# Designing an antibody Fv against DinI-like protein Z3305/ECs2939

The target is DinI-like protein Z3305/ECs2939 in prophage CP-933V of Escherichia coli O157:H7.

Target sequence: MRVEICIAKEKITKMPNGAVDALKEELTRRISKRYDDVEVIVKATSNDGLSVTRTADKDSAKTFVQETLKDTWESADEWFVR

Starting Fv, numbered sequentially along each chain: VH: EVQLVQSGAEVKKPGSSVKVSCKASGYTFVPPDASWVRQAPGQGLEWMGEILDILSQAYYAQKFQGRVTITADESTSTAYMELSSLRSEDTAVYYCARIDHFARGRSFYWGQGTLVTVSS VL: NFMLTQPHSVSESPGKTVTISCTRSSGSIGSSPVQWYQQRPGSAPTTVIYRNNKRPSGVPDRFSGSIDSSSNSASLTISGLKTEDEADYYCQSYDKSLNEKVFGGGTKLTVL

In silico complex, binder last:
């Protein structure tokens, strides 16, 4: 499974140093509980976006990834220390 | 040192719309993720919705679905809540709340509230 | 969907300990994190507990939170009660099936 998260440059520059890498690692850990061979990529882009590929059930996987991203973002004090 | 400043009180007629702003003053690492909560006179807190800014994803309470729109402007660090088809029961103080999820021990910010009065 | 039920009011003397309950009507209390908010009269709410038992920066350690699976409830405990703790207190959880935050009805704490 490949998860690509595009974050607008204006948003990503406001994140603390190391937070993007920590987010990638934590998402990989959480998504791997349900899916095999998980690769998470975070990109600075012009527009926000989320894509999920290399899986048979893309709609269910994308829904799960969106919910997981929300939960991960809202629990950042559990996986990221400034 | 982060402060949330909301737009001023408004008096509206039934059937109209209101748009409340919530701006972070000063520099912050907090994206304009915002949760919106209202409180009618003498009543408890009622969640209206929120925006997860990192994906431009808004979530709305079913009660307000179709009447509420929550947006964010990254360049001004401002979140907005717009409520349409106003009724007298929409008279309330509207609060925004924002969180620095990356702060040790978390930092929680609440706006001062915006009174919206809906009357004929 | 579920409701969070709080006592309408509680009272206790300064220096004592008070516990405010928050009972979930359906599904497990442990399935979503519980927050607690304090609201003094005429003021905006403030967050005193997040994710069941954690305190934000600046909240005194006499505020604590817990959950109990057997009673399907959350609790806010305030020890060493002070007159400044007199306020309304709201619990809040999250309904994953609706993507909605759910507030309890609020508890008025009176410090005698």
């Amino acid at each position: 499974m490949r998860v690509e998260i595009c974050i607008a440059k204006e948003k990503i520059t406001k994140m603390p140093n190391g937070a993007v890498d920590a987010l990638k690692e934590e998402l990989t850990r959480r998504i791997s509980k349900r899916y095999d061979d998980v690769e998470v990529i975070v990109k600075a882009t012009s527009n926000d976006g989320l894509s999920v590929t290399r899986t048979a059930d893309k709609d269910s996987a994308k829904t799960f990834v969106q919910e997981t991203l929300k939960d991960t973002w809202e629990s950042a004090d559990e996986w990221f220390v400034r | 040192e982060v402060q949330l400043v909301q737009s001023g009180a408004e008096v509206k007629k039934p059937g109209s719309s209101v748009k409340v702003s919530c701006k972070a003053s000063g520099y912050t690492f907090v994206p304009p993720d915002a949760s919106w909560v209202r409180q009618a006179p003498g009543q408890g807190l009622e969640w209206m919705g929120e925006i997860l800014d990192i994906l431009s994803q808004a979530y709305y309470a079913q009660k307000f679905q179709g009447r509420v729109t929550i947006t964010a402007d990254e360049s001004t660090s401002t979140a907005y809540m717009e409520l349409s088809s106003l009724r007298s029961e929409d008279t309330a103080v509207y609060y925004c709340a924002r969180i620095d999820h990356f702060a040790r021990g978390r930092s929680f910010y609440w706006g001062q509230g915006t009174l919206v009065t809906v009357s004929s | 969907n579920f409701m969070l039920t709080q006592p309408h009011s509680v009272s206790e003397s300064p220096g004592k300990t008070v516990t405010i309950s928050c009972t979930r009507s359906s599904g497990s209390i442990g399935s979503s994190p519980v927050q607690w908010y304090q609201q003094r009269p005429g003021s905006a709410p403030t967050t005193v507990i997040y994710r069941n038992n954690k305190r934000p920066s600046g909240v005194p350690d006499r505020f604590s939170g817990s959950i109990d699976s057997s009673s399907n409830s959350a609790s806010l405990t305030i020890s060493g009660l002070k007159t400044e703790d007199e306020a309304d207190y709201y619990c809040q959880s999250y309904d994953k099936s609706l993507n909605e935050k759910v507030f309890g009805g609020g508890t008025k704490l009176t410090v005698l």

Every structure and binding effect described here is predicted by computation, not measured.

## The CDR-H2 and CDR-H3 loops and the light-chain edge

Provided heavy-chain L52Y+D53E+F102A and light-chain Y50K are present, the predicted hold on the target loosens greatly against the starting design, which stays the incumbent. Heavy-chain F102 lies against target P16, A19, W73, A76, W79 and F80, whereas alanine reaches only F80. Uncovering this nonpolar patch is a plausible cost, although heavy-chain position 53 also loses its salt bridge to target K11.

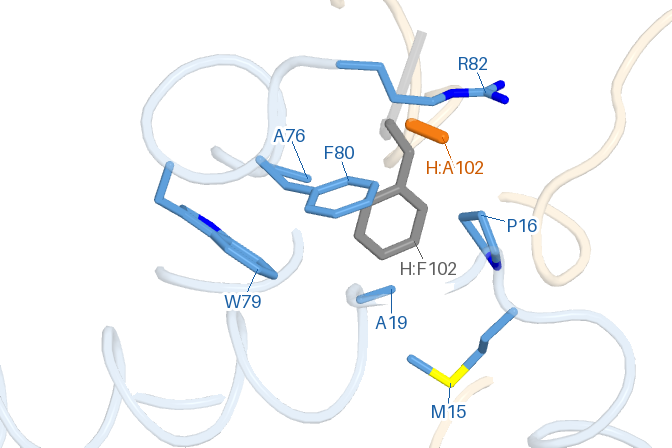
Heavy-chain F102A near target P16, W79 and F80, with the old side chain gray, the new one orange and target residues blue. Only one of the repeated predictions is pictured each time, with dashes for its possible hydrogen bonds; the text follows the consensus of the predictions, so the two can differ.

Heavy-chain L52R+S56Y with light-chain Y50N likely makes a looser binder than the incumbent, as modelled. The arginine pairs with target E74 but sits near the like charge of K70. Hydrogen bonds from heavy-chain S56 to target K11 and D48, and from light-chain Y50 to target D77, disappear and may outweigh the new pair.

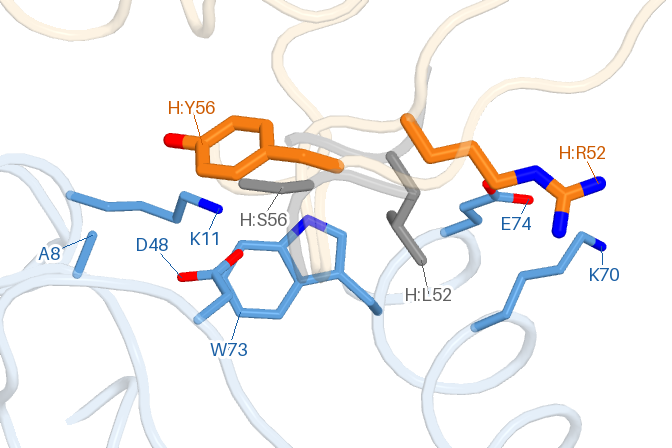
Heavy-chain L52R+S56Y near target K11, D48, K70 and E74.

In simulations of the complex, the variant with heavy-chain F29Q+S56K and light-chain R51L is predicted to bind less favorably than the incumbent. The lysine pairs with target D48 but brings positive charge toward K11, where neutral serine can hydrogen-bond to both. The leucine touches target D77 but gives up arginine's salt bridge to E78.

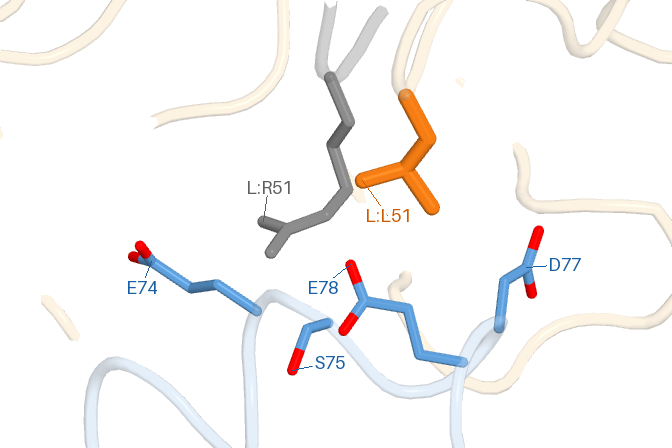
Light-chain R51L near target D77 and E78.

With heavy-chain D53N+H101R+F102L present, the predicted hold tightens, and this variant becomes the incumbent. Arginine keeps histidine's contacts with target W73 and E74 and adds a salt bridge to E74, a plausible source of the gain, though no substitution is tested alone. Leucine covers less of the nonpolar patch, and asparagine keeps only a backbone hydrogen bond to target K11.

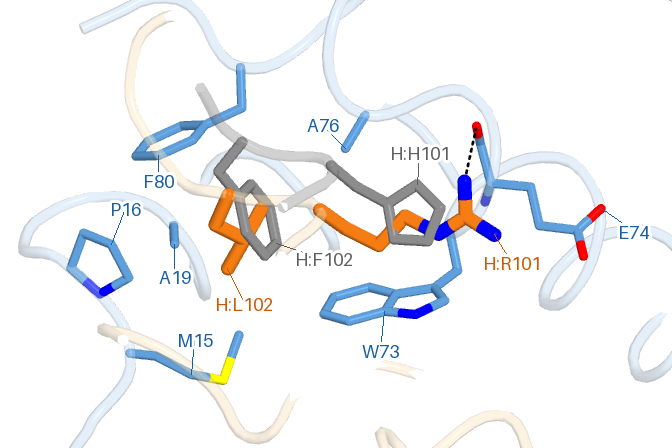
Heavy-chain H101R+F102L near target P16, W73, E74 and F80.

Heavy-chain L55G+L102I with light-chain Y94W is expected to make the binder neither tighter nor looser than the incumbent, so it is not kept. Glycine gives up most of the packing against target L69, and isoleucine loses target M15. The tryptophan's firmer contact with target K70 may compensate.

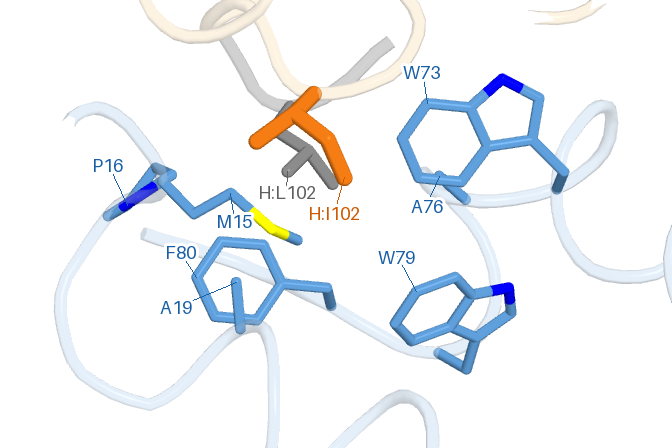
Heavy-chain L102I near target P16, W73 and F80.

In simulations, the heavy-chain F29D+N53Q variant is computed to bind about as favorably as the incumbent, which stays. Position 29 only grazes the target with either residue. Glutamine preserves the backbone hydrogen bond to target K11, so little changes there.

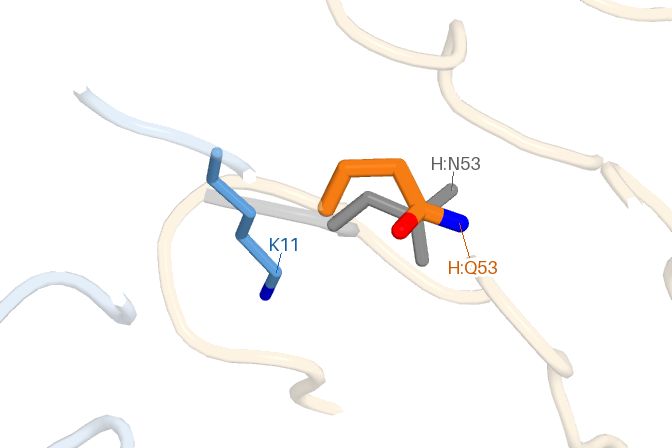
Heavy-chain N53Q near target K11.

Provided heavy-chain P31L+R101K+L102M and light-chain Y94Q are present, predicted binding holds level and the incumbent remains. Lysine keeps the salt bridge to target E74, and methionine still meets the nonpolar patch. The new leucine's packing against target K11, M15 and W73 and the glutamine's hydrogen bond to K70 bring no net gain, perhaps because heavy-chain E50 loses its salt bridge to target K70.

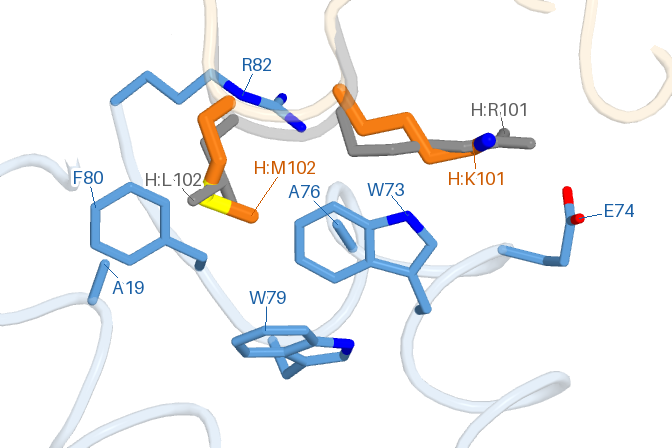
Heavy-chain R101K+L102M near target W73, E74, F80 and R82.

Heavy-chain L55Y+R101T is predicted to make a looser binder than the incumbent. Tyrosine still rests against target L69, but threonine touches only target W73 and loses the salt bridge to E74. That missing charge pair is the likelier cost.

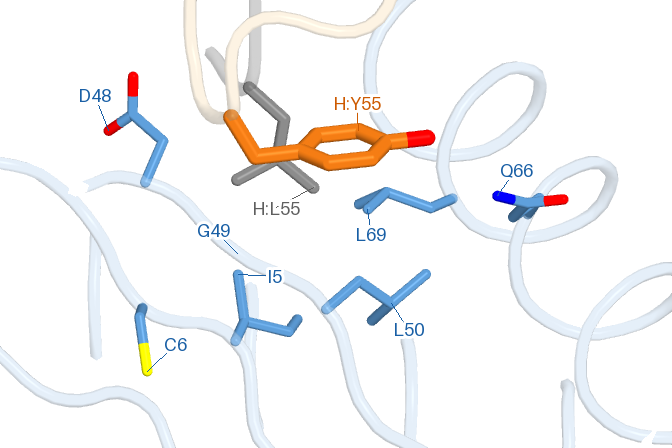
Heavy-chain L55Y near target D48, L50 and L69.

In simulations, the heavy-chain I54Y+R101N variant is predicted to bind far less favorably than the incumbent. Tyrosine meets the same target residues as isoleucine: I7, M15 and W73. Asparagine, however, loses target E74, and heavy-chain R106 parts from target D77, which suggests that CDR-H3 loses its anchorage on this acidic helix.

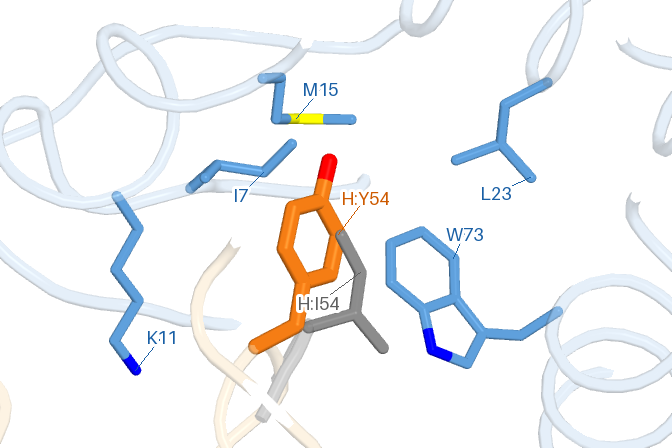
Heavy-chain I54Y near target I7, M15 and W73.

## The loop margins and the surface around target W73

With heavy-chain F29K+P32L+G105K+R106Q present, the predicted hold tightens, and all four substitutions pass into the new incumbent. Glutamine trades the salt bridge with target D77 for a hydrogen bond to the target E74 backbone, while light-chain Y50 gains a hydrogen bond to D77. The other three positions make little or no contact, so the source of the gain is unclear.

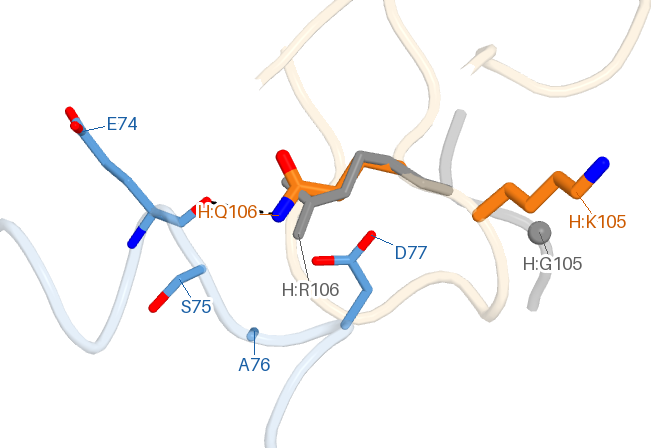
Heavy-chain G105K+R106Q near target E74 and D77.

Heavy-chain N53E+I54D is expected to make a far looser binder than the incumbent. The complex has no reliable predicted arrangement, so new contacts cannot be read. The isoleucine normally rests against target I7 and W73, and a carboxylate would probably be costly to bury among these nonpolar groups.

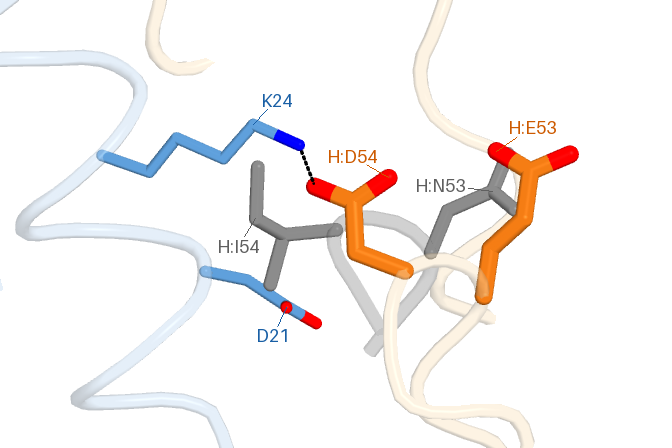
Heavy-chain N53E+I54D with target D21 and K24, the old binder overlaid on the new pose.

In simulations, the variant with heavy-chain D33I+Q57Y and light-chain K101R is computed to bind less favorably than the incumbent. Isoleucine touches target W73 but cannot replace aspartate's hydrogen bond to it. That loss may outweigh the tyrosine's new contacts with target L50 and Q66. The light-chain arginine keeps lysine's salt bridge to target E74.

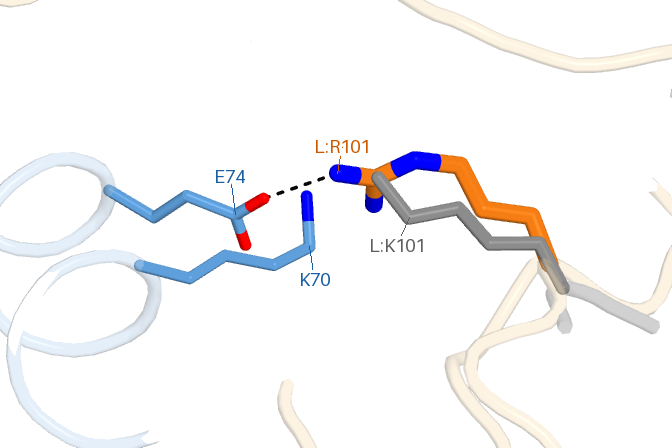
Light-chain K101R near target K70 and E74.

Provided heavy-chain D33L+Y59Q+R101K is present, the predicted hold loosens greatly against the incumbent. The hydrogen bond to target W73 goes again, and target K70 loses its contacts with heavy-chain positions 50, 52 and 59. Since the new lysine still pairs with target E74, these losses are the likelier explanation.

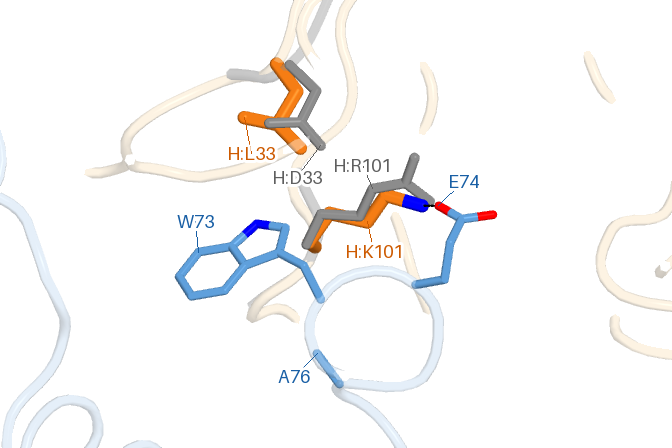
Heavy-chain D33L+R101K near target W73 and E74.

Heavy-chain L55N+Y59Q+R101F with light-chain R51S likely makes the modelled binder looser than the incumbent. Phenylalanine preserves packing against target W73 and E74 but cannot form a salt bridge. Serine loses the bridge to target E78, and glutamine leaves target K70. Shape alone seems a poor substitute for charge along this helix.

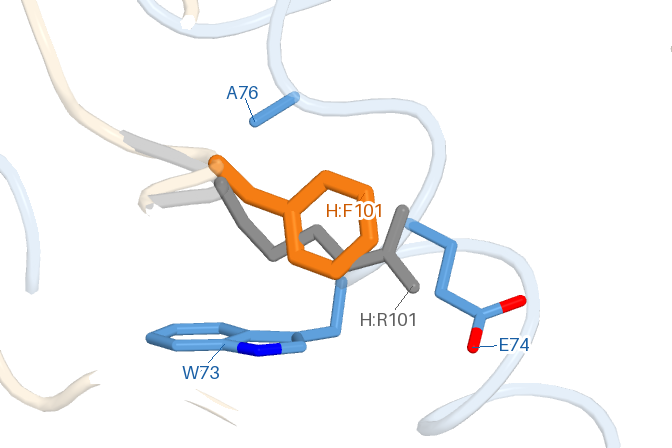
Heavy-chain R101F near target W73 and E74.

## The nonpolar patches around target L69 and F80

In simulations, the heavy-chain L52A+L55F variant is predicted to bind about as favorably as the incumbent and is not kept. Phenylalanine extends beyond target I5 and L69 to I7, L23 and W73, while alanine loses target K70. The gain and the loss may cancel.

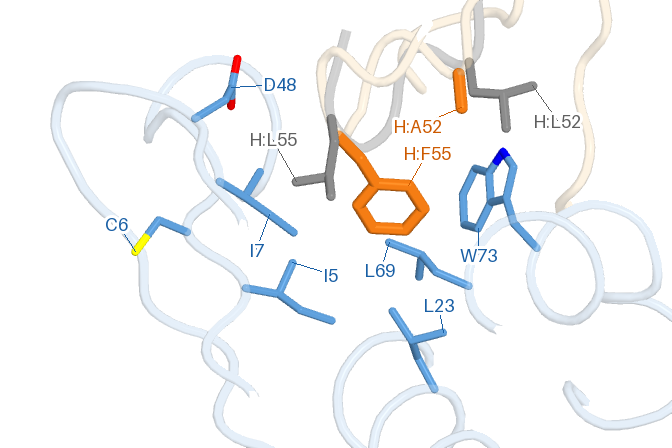
Heavy-chain L52A+L55F near target I5, I7, L23, L69 and W73.

With heavy-chain L32F+I99V+L102F present, the predicted hold probably loosens against the incumbent. F102 spreads further across the nonpolar patch, adding target M15, A19, A76 and W79, and the other two positions have no lasting target contact before or after. The contacts do not explain this result.

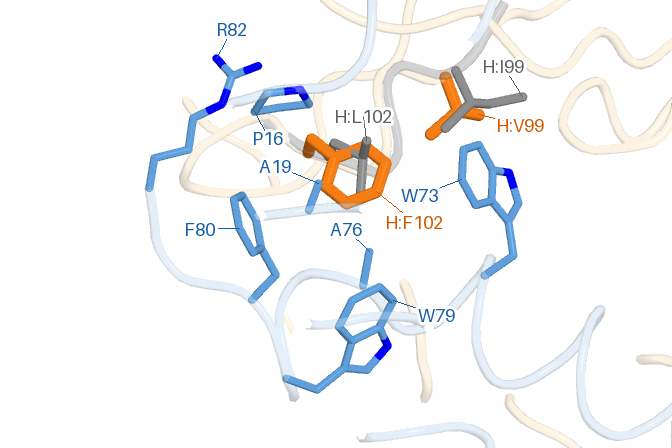
Heavy-chain I99V+L102F with target P16, W73, W79 and F80.

Heavy-chain P31H+L102W with light-chain Y50N+Y94H is predicted to make a looser binder than the incumbent. Tryptophan covers the patch broadly, and heavy-chain H31 hydrogen-bonds to the target backbone at K11, K14 and M15. Replacing the light-chain tyrosines, however, sacrifices a hydrogen bond to target D77 and packing against D77 and K70, which may matter more.

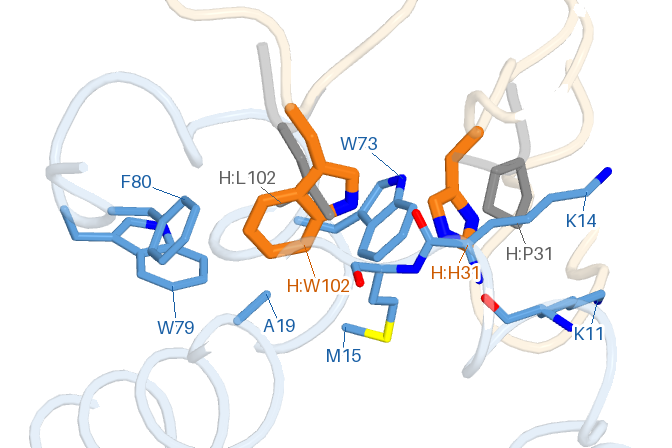
Heavy-chain P31H+L102W near target K11, K14, M15, W73 and F80.

In simulations, the heavy-chain L55F+R101K+L102F+Q106R variant is predicted to bind less favorably than the incumbent. Both phenylalanines add nonpolar contacts, and lysine retains the salt bridge to target E74. Arginine pairs with target D77, but light-chain Y50 loses that residue and heavy-chain L52 loses target K70, possibly undoing the gains.

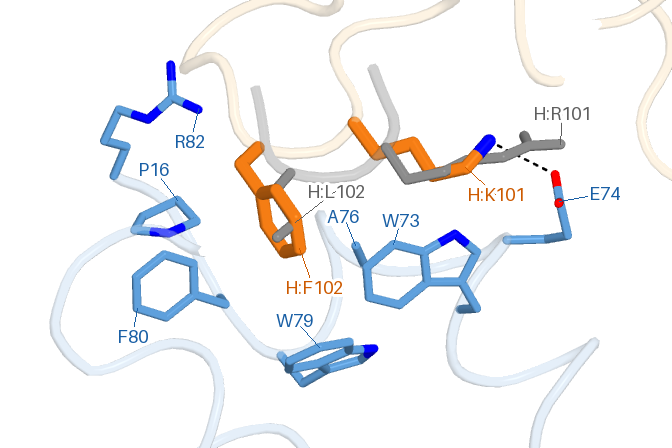
Heavy-chain R101K+L102F near target W73, E74 and F80.

Provided heavy-chain N53D+L102F is present, the predicted hold tightens, and this variant becomes the incumbent. Aspartate adds packing against target K11, whose charge it complements, and phenylalanine regains target A19, A76 and W79. Light-chain K54 also gains a salt bridge to target E78. Both substitutions restore starting residues, which suggests that H101R drives the earlier gain from heavy-chain D53N+H101R+F102L, though the surrounding sequence now differs.

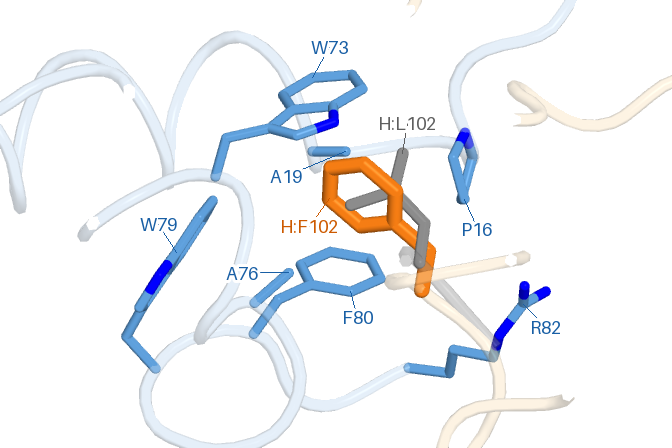
Heavy-chain L102F near target P16, A19, W73, A76, W79 and F80.

## The whole interface

The best design overall carries heavy-chain F29K+P32L+H101R+G105K+R106Q with an unchanged light chain, and is predicted to bind far more favorably than the starting design.

Its sequence: VH: EVQLVQSGAEVKKPGSSVKVSCKASGYTKVPLDASWVRQAPGQGLEWMGEILDILSQAYYAQKFQGRVTITADESTSTAYMELSSLRSEDTAVYYCARIDRFARKQSFYWGQGTLVTVSS VL: NFMLTQPHSVSESPGKTVTISCTRSSGSIGSSPVQWYQQRPGSAPTTVIYRNNKRPSGVPDRFSGSIDSSSNSASLTISGLKTEDEADYYCQSYDKSLNEKVFGGGTKLTVL

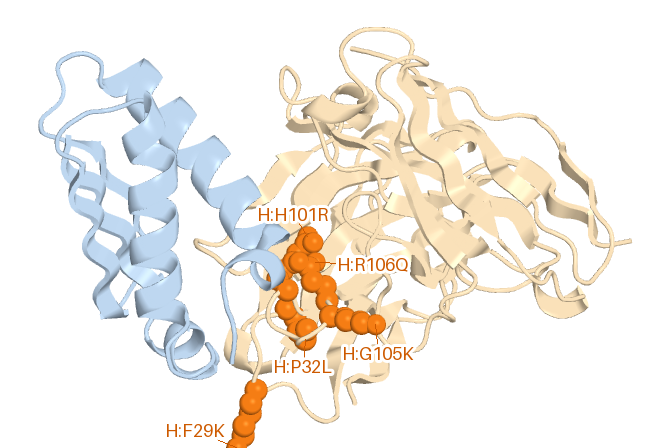
The final complex, with the target pale blue, the binder pale orange and side chains that differ from the start as orange spheres.

The predictions favor a binder that surrounds target W73 with nonpolar side chains and offers it a hydrogen bond. Heavy-chain F102 covers the patch around target F80, heavy-chain I54 and L55 lie toward target L69, and heavy-chain D33 supplies the hydrogen bond. Position 102 accepts several sizeable nonpolar residues and position 55 is fairly tolerant, but added bulk does not reliably help.

Around this core, they favor positive charge facing target E74 and E78, from heavy-chain R101 and light-chain R51, K54 and K101. Neutral hydrogen-bond donors, heavy-chain Q106 and light-chain Y50, suit target D77. Acidic heavy-chain D53 and small, polar S56 suit target K11, while heavy-chain E50 pairs with target K70 and heavy-chain L52 and Y59 rest against it.

The predictions argue against alanine at heavy-chain 102, an acid at 54, uncharged residues at 101, nonpolar residues at 33 and large ones at 56, and against replacing light-chain Y50 or R51. Each of these preferences is inferred from variants that carry several substitutions at once.